# Swapping side chains on a minibinder for an AhpC/TSA domain protein

Our target is an Acidobacteriota protein containing an alkyl hydroperoxide reductase subunit C/thiol-specific antioxidant domain.

Here is the target sequence: MKAAQRRSVIGVALLGAAALMGYAYYLSLTPATHPDHDHGILNLDAGGRLVVETRDGKGRNLVGKPGHVLVLHFFSTTAPEAASELRSLFAFQERTKSDTSAELVLIAKDPDFATLDAWLSQNGLVPPVPSSLVLDPTGDATTKLNSKRPVETMFFTPEGKLASQAHGRLDWELSAAARIREAAGGATIE

And here is our starting minibinder, 63 residues long: MLLKLTREELYRGIARELGAAESGEPYDYDAIEILYRIAKEEFPEDADALEENRRKKMRYLRR

Predicted complex (target, then binder):
């Protein structure tokens, strides 16, 4: 601040106000966009094909009405939060693996199972349900479900409708259970 | 999966997410809304208090 402006409290107040107005003006130029609403296929009952690669090589078409809550967890082994998130998810999966009212499908955005398995081993990650890990090597499922984040979880009702969606970190003990219960009741994103 | 959350678990889930929000850490806005809804449905004797608490706690949170 220049020496001429320290003569009064009014000068300091005016500079503070100018800074706040400049910040407010800057915010008005920045679009207040909420990212990622959506534009892809957000419902599994829409028809067509939505095939992910399975370890047995048969592939799995996710299109249709699953008849139970279906939780799709997208991740990439290059995402910094992926390992910690999968550790929490695997603990949840271990606690719930005998329950058939919900199914977890873990969609790796990586090119092949060799890459995925090496990464799991390097991070000390042991899947409780190995068959739940699938690949989207062509990016087809990622694109059709409009998954734009490195780690993302989508909760579908038994009828195949998107009930809710979480980006990044999720509380796999309490919040995931609540989201699954809501999806079981048929609530959907408006 | 039998997703019966006890009253204590529902309230703990709410408190955990709100605590993250108050600490400036990542939180799950939609899960908080869902947990409140379930708690009000399962424990209707708590519903008025839960709704008042929800309005106060979520006033300044972002979706």
């Amino acid at each position: 601040m220049k020496a001429a402006q320290r003569r009064s409290v009014i000068g300091v107040a005016l500079l503070g106000a100018a800074a706040l107005m400049g910040y407010a003006y800057y915010l008005s130029l920045t679009p207040a966009t909420h990212p990622d609403h959506d534009h892809g296929i957000l419902n599994l009952d829409a028809g067509g094909r939505l095939v992910v690669e399975t370890r047995d090589g048969k592939g799995r078409n996710l299109v249709g009405k699953p008849g139970h809550v279906l939780v799709l967890h997208f991740f990439s082994t290059t995402a910094p939060e992926a390992a910690s998130e999968l550790r929490s998810l695997f603990a949840f999966q271990e606690r719930t693996k005998s329950d058939t009212s919900a199914e977890l499908v873990l969609i790796a955005k990586d090119p092949d199972f060799a890459t995925l398995d090496a990464w799991l081993s390097q991070n000390g990650l042991v899947p409780p349900v190995p068959s739940s890990l699938v690949l989207d090597p062509t990016g087809d499922a990622t694109t059709k479900l409009n998954s734009k984040r490195p780690v993302e979880t989508m909760f579908f009702t038994p009828e195949g409708k998107l009930a809710s969606q979480a980006h990044g970190r999720l509380d796999w003990e309490l919040s995931a259970a609540a989201r699954i219960r809501e999806a079981a009741g048929g609530a959907t994103i408006e | 999966m039998l997703l019966k959350l006890t009253r204590e678990e529902l309230y703990r889930g709410i408190a955990r997410e709100l605590g993250a929000a108050e600490s400036g850490e990542p939180y799950d806005y939609d899960a908080i809304e869902i947990l409140y809804r379930i708690a009000k449905e399962e424990f209707p004797e708590d519903a008025d208090a839960l709704e008042e608490n929800r309005r106060k706690k979520m006033r300044y949170l972002r979706r």

The site centres on the target's helical stretch from S175 to E182, where small A178 sits among charged R179, R181 and E182. Nearby loops supply L174 and the acidic D99, D171 and E173.

Every structure and outcome you'll meet here is computed, not measured. Each round makes its swaps in the binder, starting from the running best.

## Round 1: I34->E

I34->E is predicted to destabilize the complex severely. In the binder's second helix, I34 rests against the target's A178, R179 and E182; with glutamate, no reliable pose emerges. Probably a charge is a poor substitute for that nonpolar packing, especially beside acidic E182. We keep the starting design.

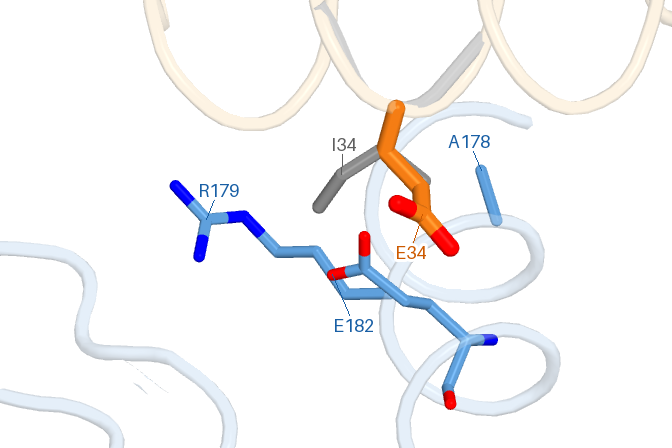
I34->E is laid onto the earlier pose, with the old side chain gray, the new one orange, and target A178, R179 and E182 blue. Here and below, any dashes link polar atoms that lie close in one sampled model; the text follows the consensus of the predictions, so the two can differ.

## Round 2: I38->E

For I38->E, the predicted binding verdict is worse. One turn along that helix, I38 touches target A178 and R181. Glutamate forms a salt bridge with R181 but lets go of A178, as does binder L5 when the pose shifts. The charge pair apparently cannot repay the lost packing, so I38 stays.

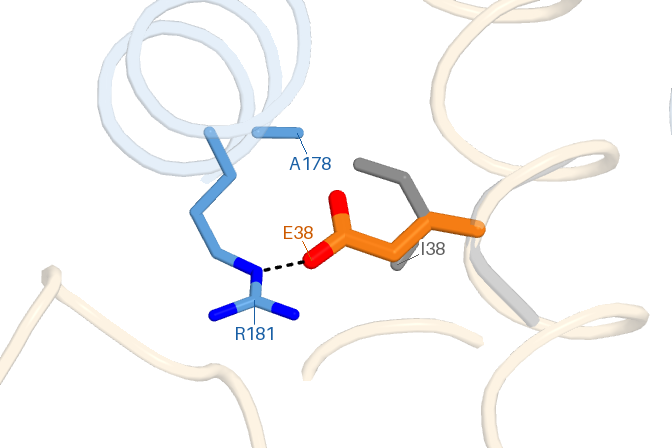
I38->E is shown with target A178 and R181, the old binder laid onto the new pose.

## Round 3: G13->N

G13->N is expected to leave the binder far less able to bind. G13, in the first helix, only grazes target L174, and asparagine yields no dependable pose. My inference is that there is little room here for a side chain. We keep glycine.

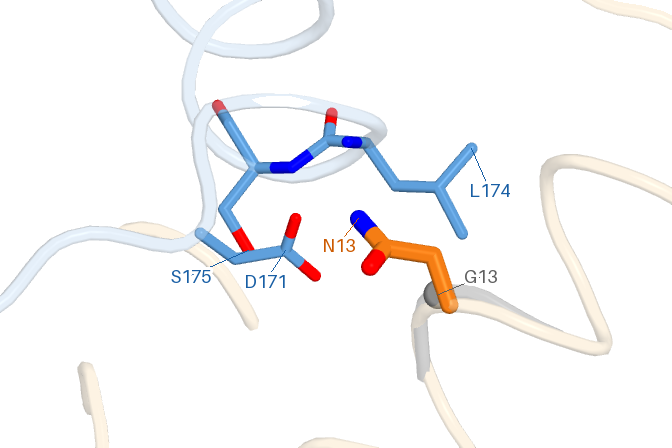
G13->N is laid onto the earlier pose near target D171, L174 and S175.

## Round 4: R16->Y

With R16->Y, the binder is predicted to hold on far less avidly than the running best. From the first helix, R16 makes salt bridges with target D171 and E173. In a shifted pose, tyrosine leans on D171 and hydrogen-bonds to target R169, but it is neutral, and this acidic loop seems to want a positive partner. R16 stays.

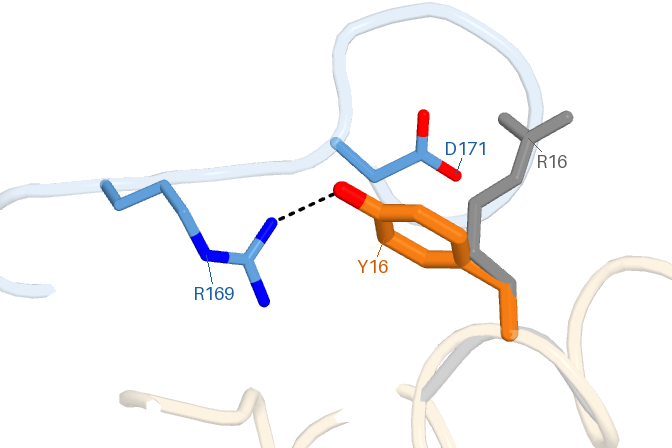
R16->Y is shown with target R169 and D171, the old binder laid onto the new pose.

## Round 5: R37->Y

R37->Y destabilizes the modelled complex. R37, on the second helix, pairs with target E182, whereas tyrosine finds no lasting contact and the binder moves. Again, losing a complementary charge is the likely cost, and we keep arginine.

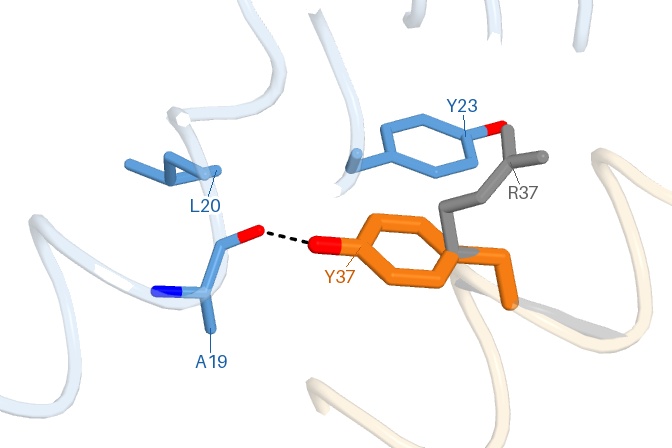
R37->Y is shown near target A19, L20 and Y23, the old binder laid onto the new pose.

## Round 6: M1->Q, E9->N and I34->V

The computed verdict on M1->Q, E9->N and I34->V together is much worse binding. Beforehand, terminal M1 brushes target D99, first-helix E9 lies against L174, and I34 covers A178, R179 and E182. Afterwards we have no trustworthy pose. Smaller valine may underfill the space at 34, but we cannot separate the swaps, and none is kept.

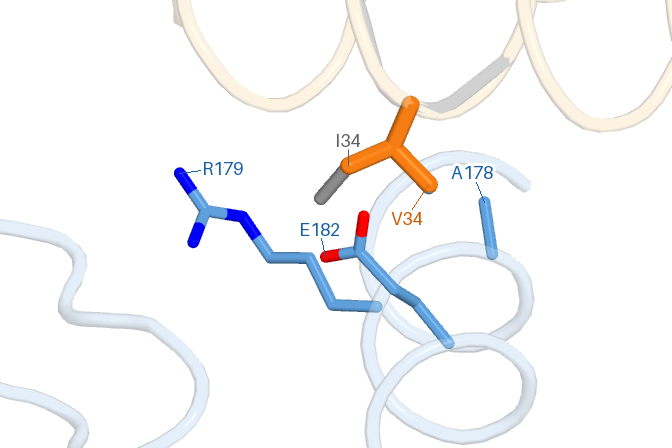
I34->V is laid onto the earlier pose beside target A178, R179 and E182.

## Round 7: E42->L

The E42->L variant is predicted to be much less able to bind. E42, on the second helix, both lies against target R181 and forms a salt bridge with it. Leucine could offer packing but no charge, and no convincing pose appears. That suggests the acid matters, and E42 stays.

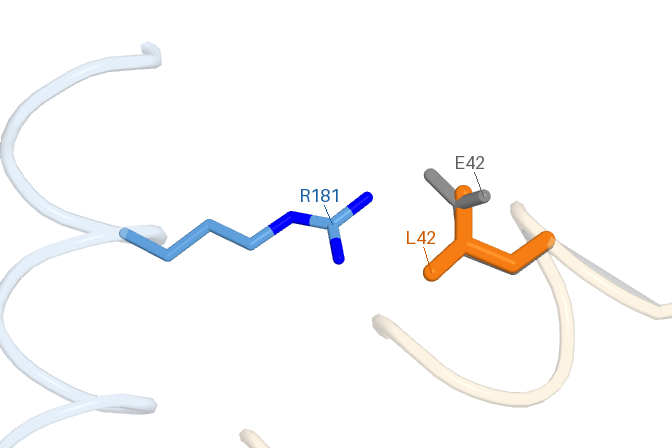
E42->L is laid onto the earlier pose beside target R181.

## Round 8: D28->N, D30->P and I34->E

With D28->N, D30->P and I34->E, we expect far weaker binding than the running best. Loop residue D28 loses the charge it pairs with target R179, and D30, which skims Q165 and R179, becomes a helix-constraining proline. The pose cannot be placed reliably. I34->E did that alone, so we learn little about its companions and discard the set.

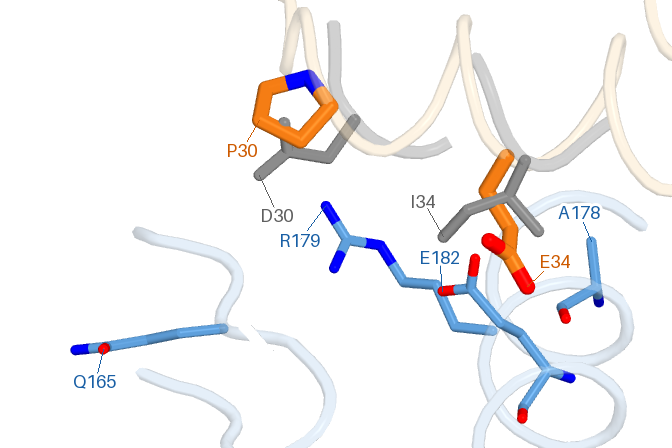
I34->E and D30->P are laid onto the earlier pose near target Q165, A178, R179 and E182.

## Round 9: L3->Q

L3->Q is computed to make the complex less stable. In the binder's opening loop, L3 nestles against target I180 and R181. Glutamine merely brushes D99, while binder L2 moves onto R181. A polar side chain probably suits the surface around I180 less well, so we keep leucine.

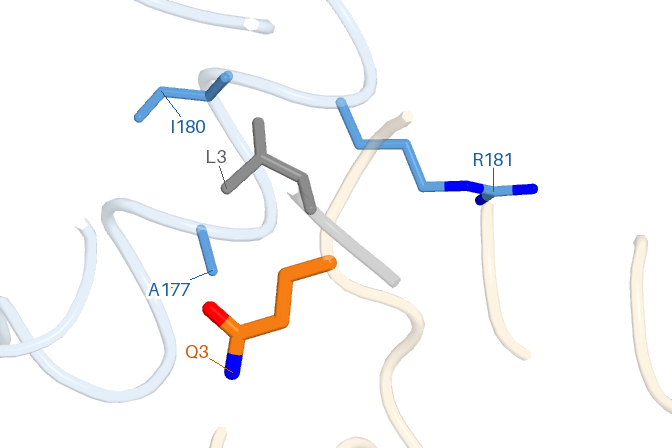
L3->Q is shown with target A177, I180 and R181.

## Round 10: G13->V, D30->N and I34->N

For G13->V, D30->N and I34->N, predicted binding is sharply worse, with no credible pose. Valine adds bulk beside target L174, position 30 loses its charge near R179, and position 34 turns polar over A178. Crowding and lost packing would fit the earlier rounds, though neither is isolated here. The starting design remains the running best.

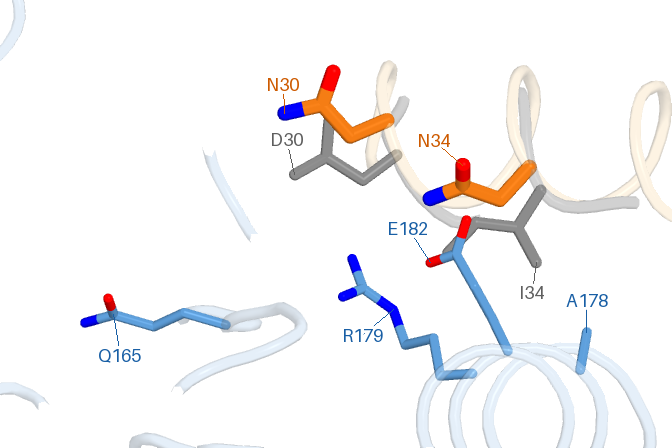
I34->N and D30->N are laid onto the earlier pose near target Q165, A178, R179 and E182.

## Round 11: M1->K

M1->K is predicted to leave the binder better able to bind. Where methionine hardly reaches target D99, K1 makes a backbone hydrogen bond to it. The pose shifts, and binder L3 slips off I180. A positive charge may be welcome near D99, but the bond we see uses the backbone, so that is only an inference. This becomes the running best.

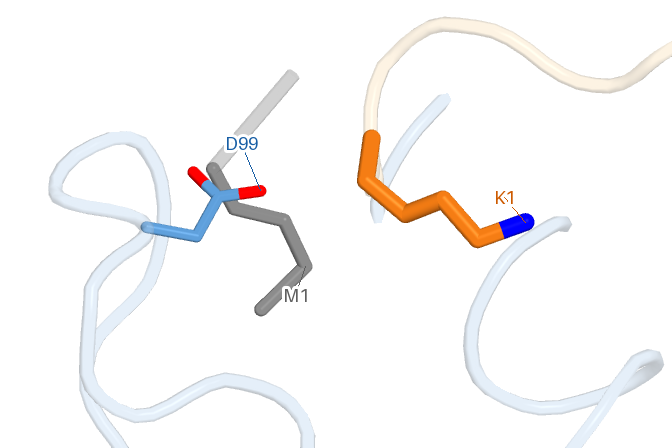
M1->K is shown with target D99, the old binder laid onto the new pose.

## Round 12: L2->S, K40->L and L50->F

With L2->S, K40->L and L50->F, the binder is expected to bind less avidly than the running best. L2 sits against target F92, T96, D99, A177 and I180, with a backbone hydrogen bond to D99. Serine keeps only a glancing touch on D99, and binder L3 moves onto F92 and T96. Helical positions 40 and 50 have no stable target contact before or after. Losing L2 is my suspect, though it is not isolated. We keep none of these.

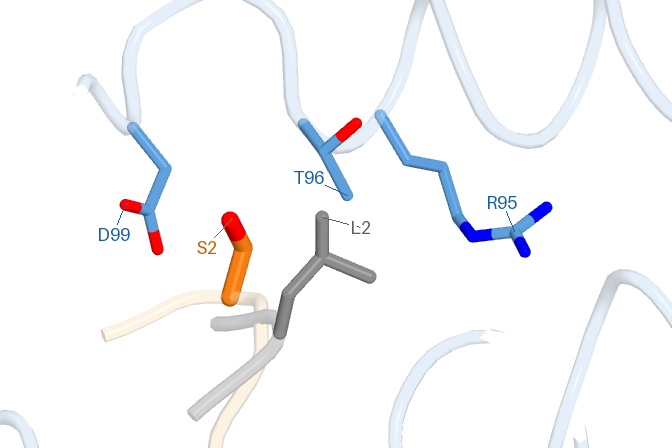
L2->S is shown with target R95, T96 and D99, the old binder laid onto the new pose.

## Round 13: Y11->E, A31->S and N53->L

Together, Y11->E, A31->S and N53->L are predicted to stabilize the complex. On the second helix, A31 rests on target S175, while serine's hydroxyl group offers a polar partner and S31 hydrogen-bonds to R179. First-helix Y11 grazes target L14 and third-helix N53 lies against it; neither replacement holds a contact. As the pose shifts, binder E17 loses its hydrogen bond to S175, and D30 its salt bridge to R179. These mixed changes don't clearly explain the gain or single out a swap. All three enter the running best.

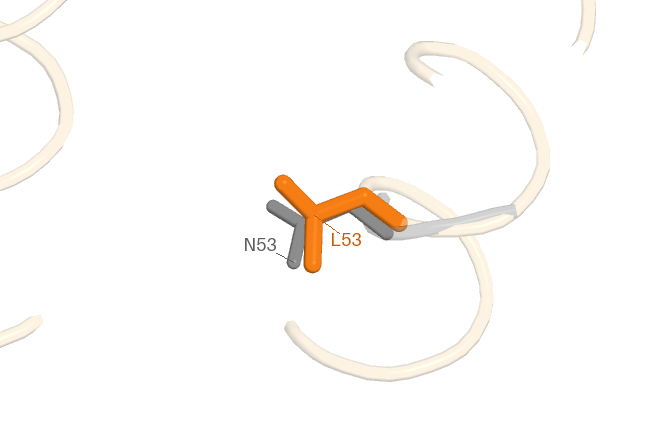
N53->L is shown with the old binder laid onto the new pose and no target residue near enough to draw.

## Round 14: L3->K, E9->D and E42->Y

The modelled verdict on L3->K, E9->D and E42->Y is far worse binding. L3 now touches target S101, I180, R181 and I189, and lysine gives all that up as the pose shifts. D9 still meets L174, but Y42 only skims R181, without a salt bridge. The losses at 3 and 42 echo rounds 9 and 7, though we cannot divide the blame. The running best stands.

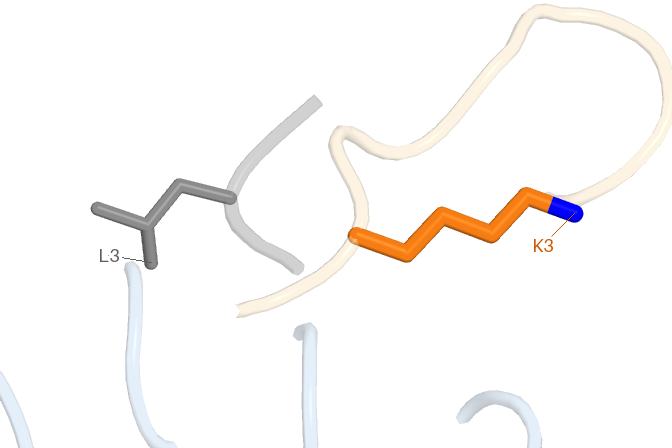
L3->K is shown with the old binder laid onto the new pose and no target residue within drawing range.

## Round 15: I38->D

I38->D is expected to leave the binder less able to bind. Like glutamate earlier, aspartate forms a salt bridge with target R181 but abandons A178. The pose shifts, pulling binder L2 off F92 and D99. Both acids suggest that nonpolar packing matters more here than a charge pair, so I38 stays.

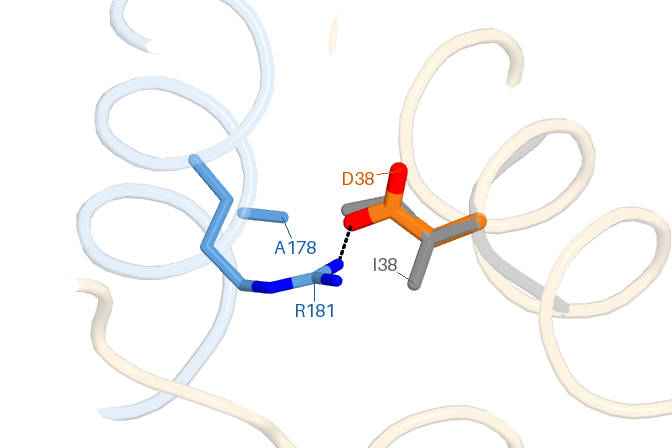
I38->D is shown with target A178 and R181, the old binder laid onto the new pose.

## What this target wants

The overall best comes from round 13 and carries M1->K, Y11->E, A31->S and N53->L. Its modelled interface is confident, and it is predicted to bind better than the start.

Here is its sequence: KLLKLTREELERGIARELGAAESGEPYDYDSIEILYRIAKEEFPEDADALEELRRKKMRYLRR

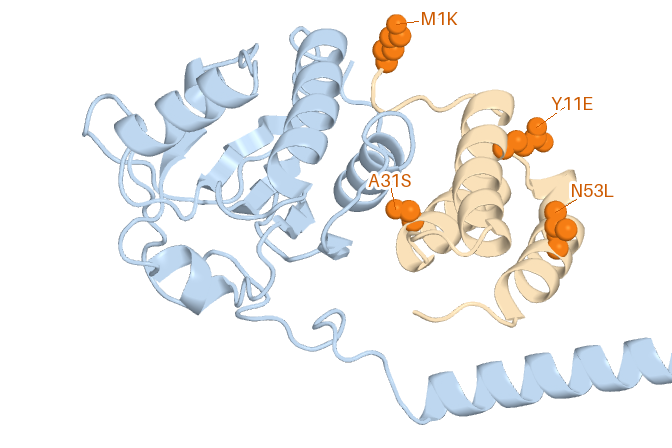
In the whole final complex, the target is pale blue, the binder pale orange, and side chains that differ from the start are orange spheres.

So what do the predictions favor? First, nonpolar packing: binder I34 and I38 over target A178, supported by L5 and L35, with L2 and L3 against the surface around target F92, I180 and I189.

Around that, they favor matched charges: binder R16 facing target D171 and E173, R37 facing E182, and E42 facing R181. Binder D28 and S31 meet target R179, though neither was tested alone. Lysine is preferred to methionine at binder position 1, near target D99.

Finally, the predictions argue against adding a side chain at binder G13, neutralizing R16, R37 or E42, or making the packing residues polar. As position 38 shows, even a new salt bridge can be a poor trade for a well-seated isoleucine.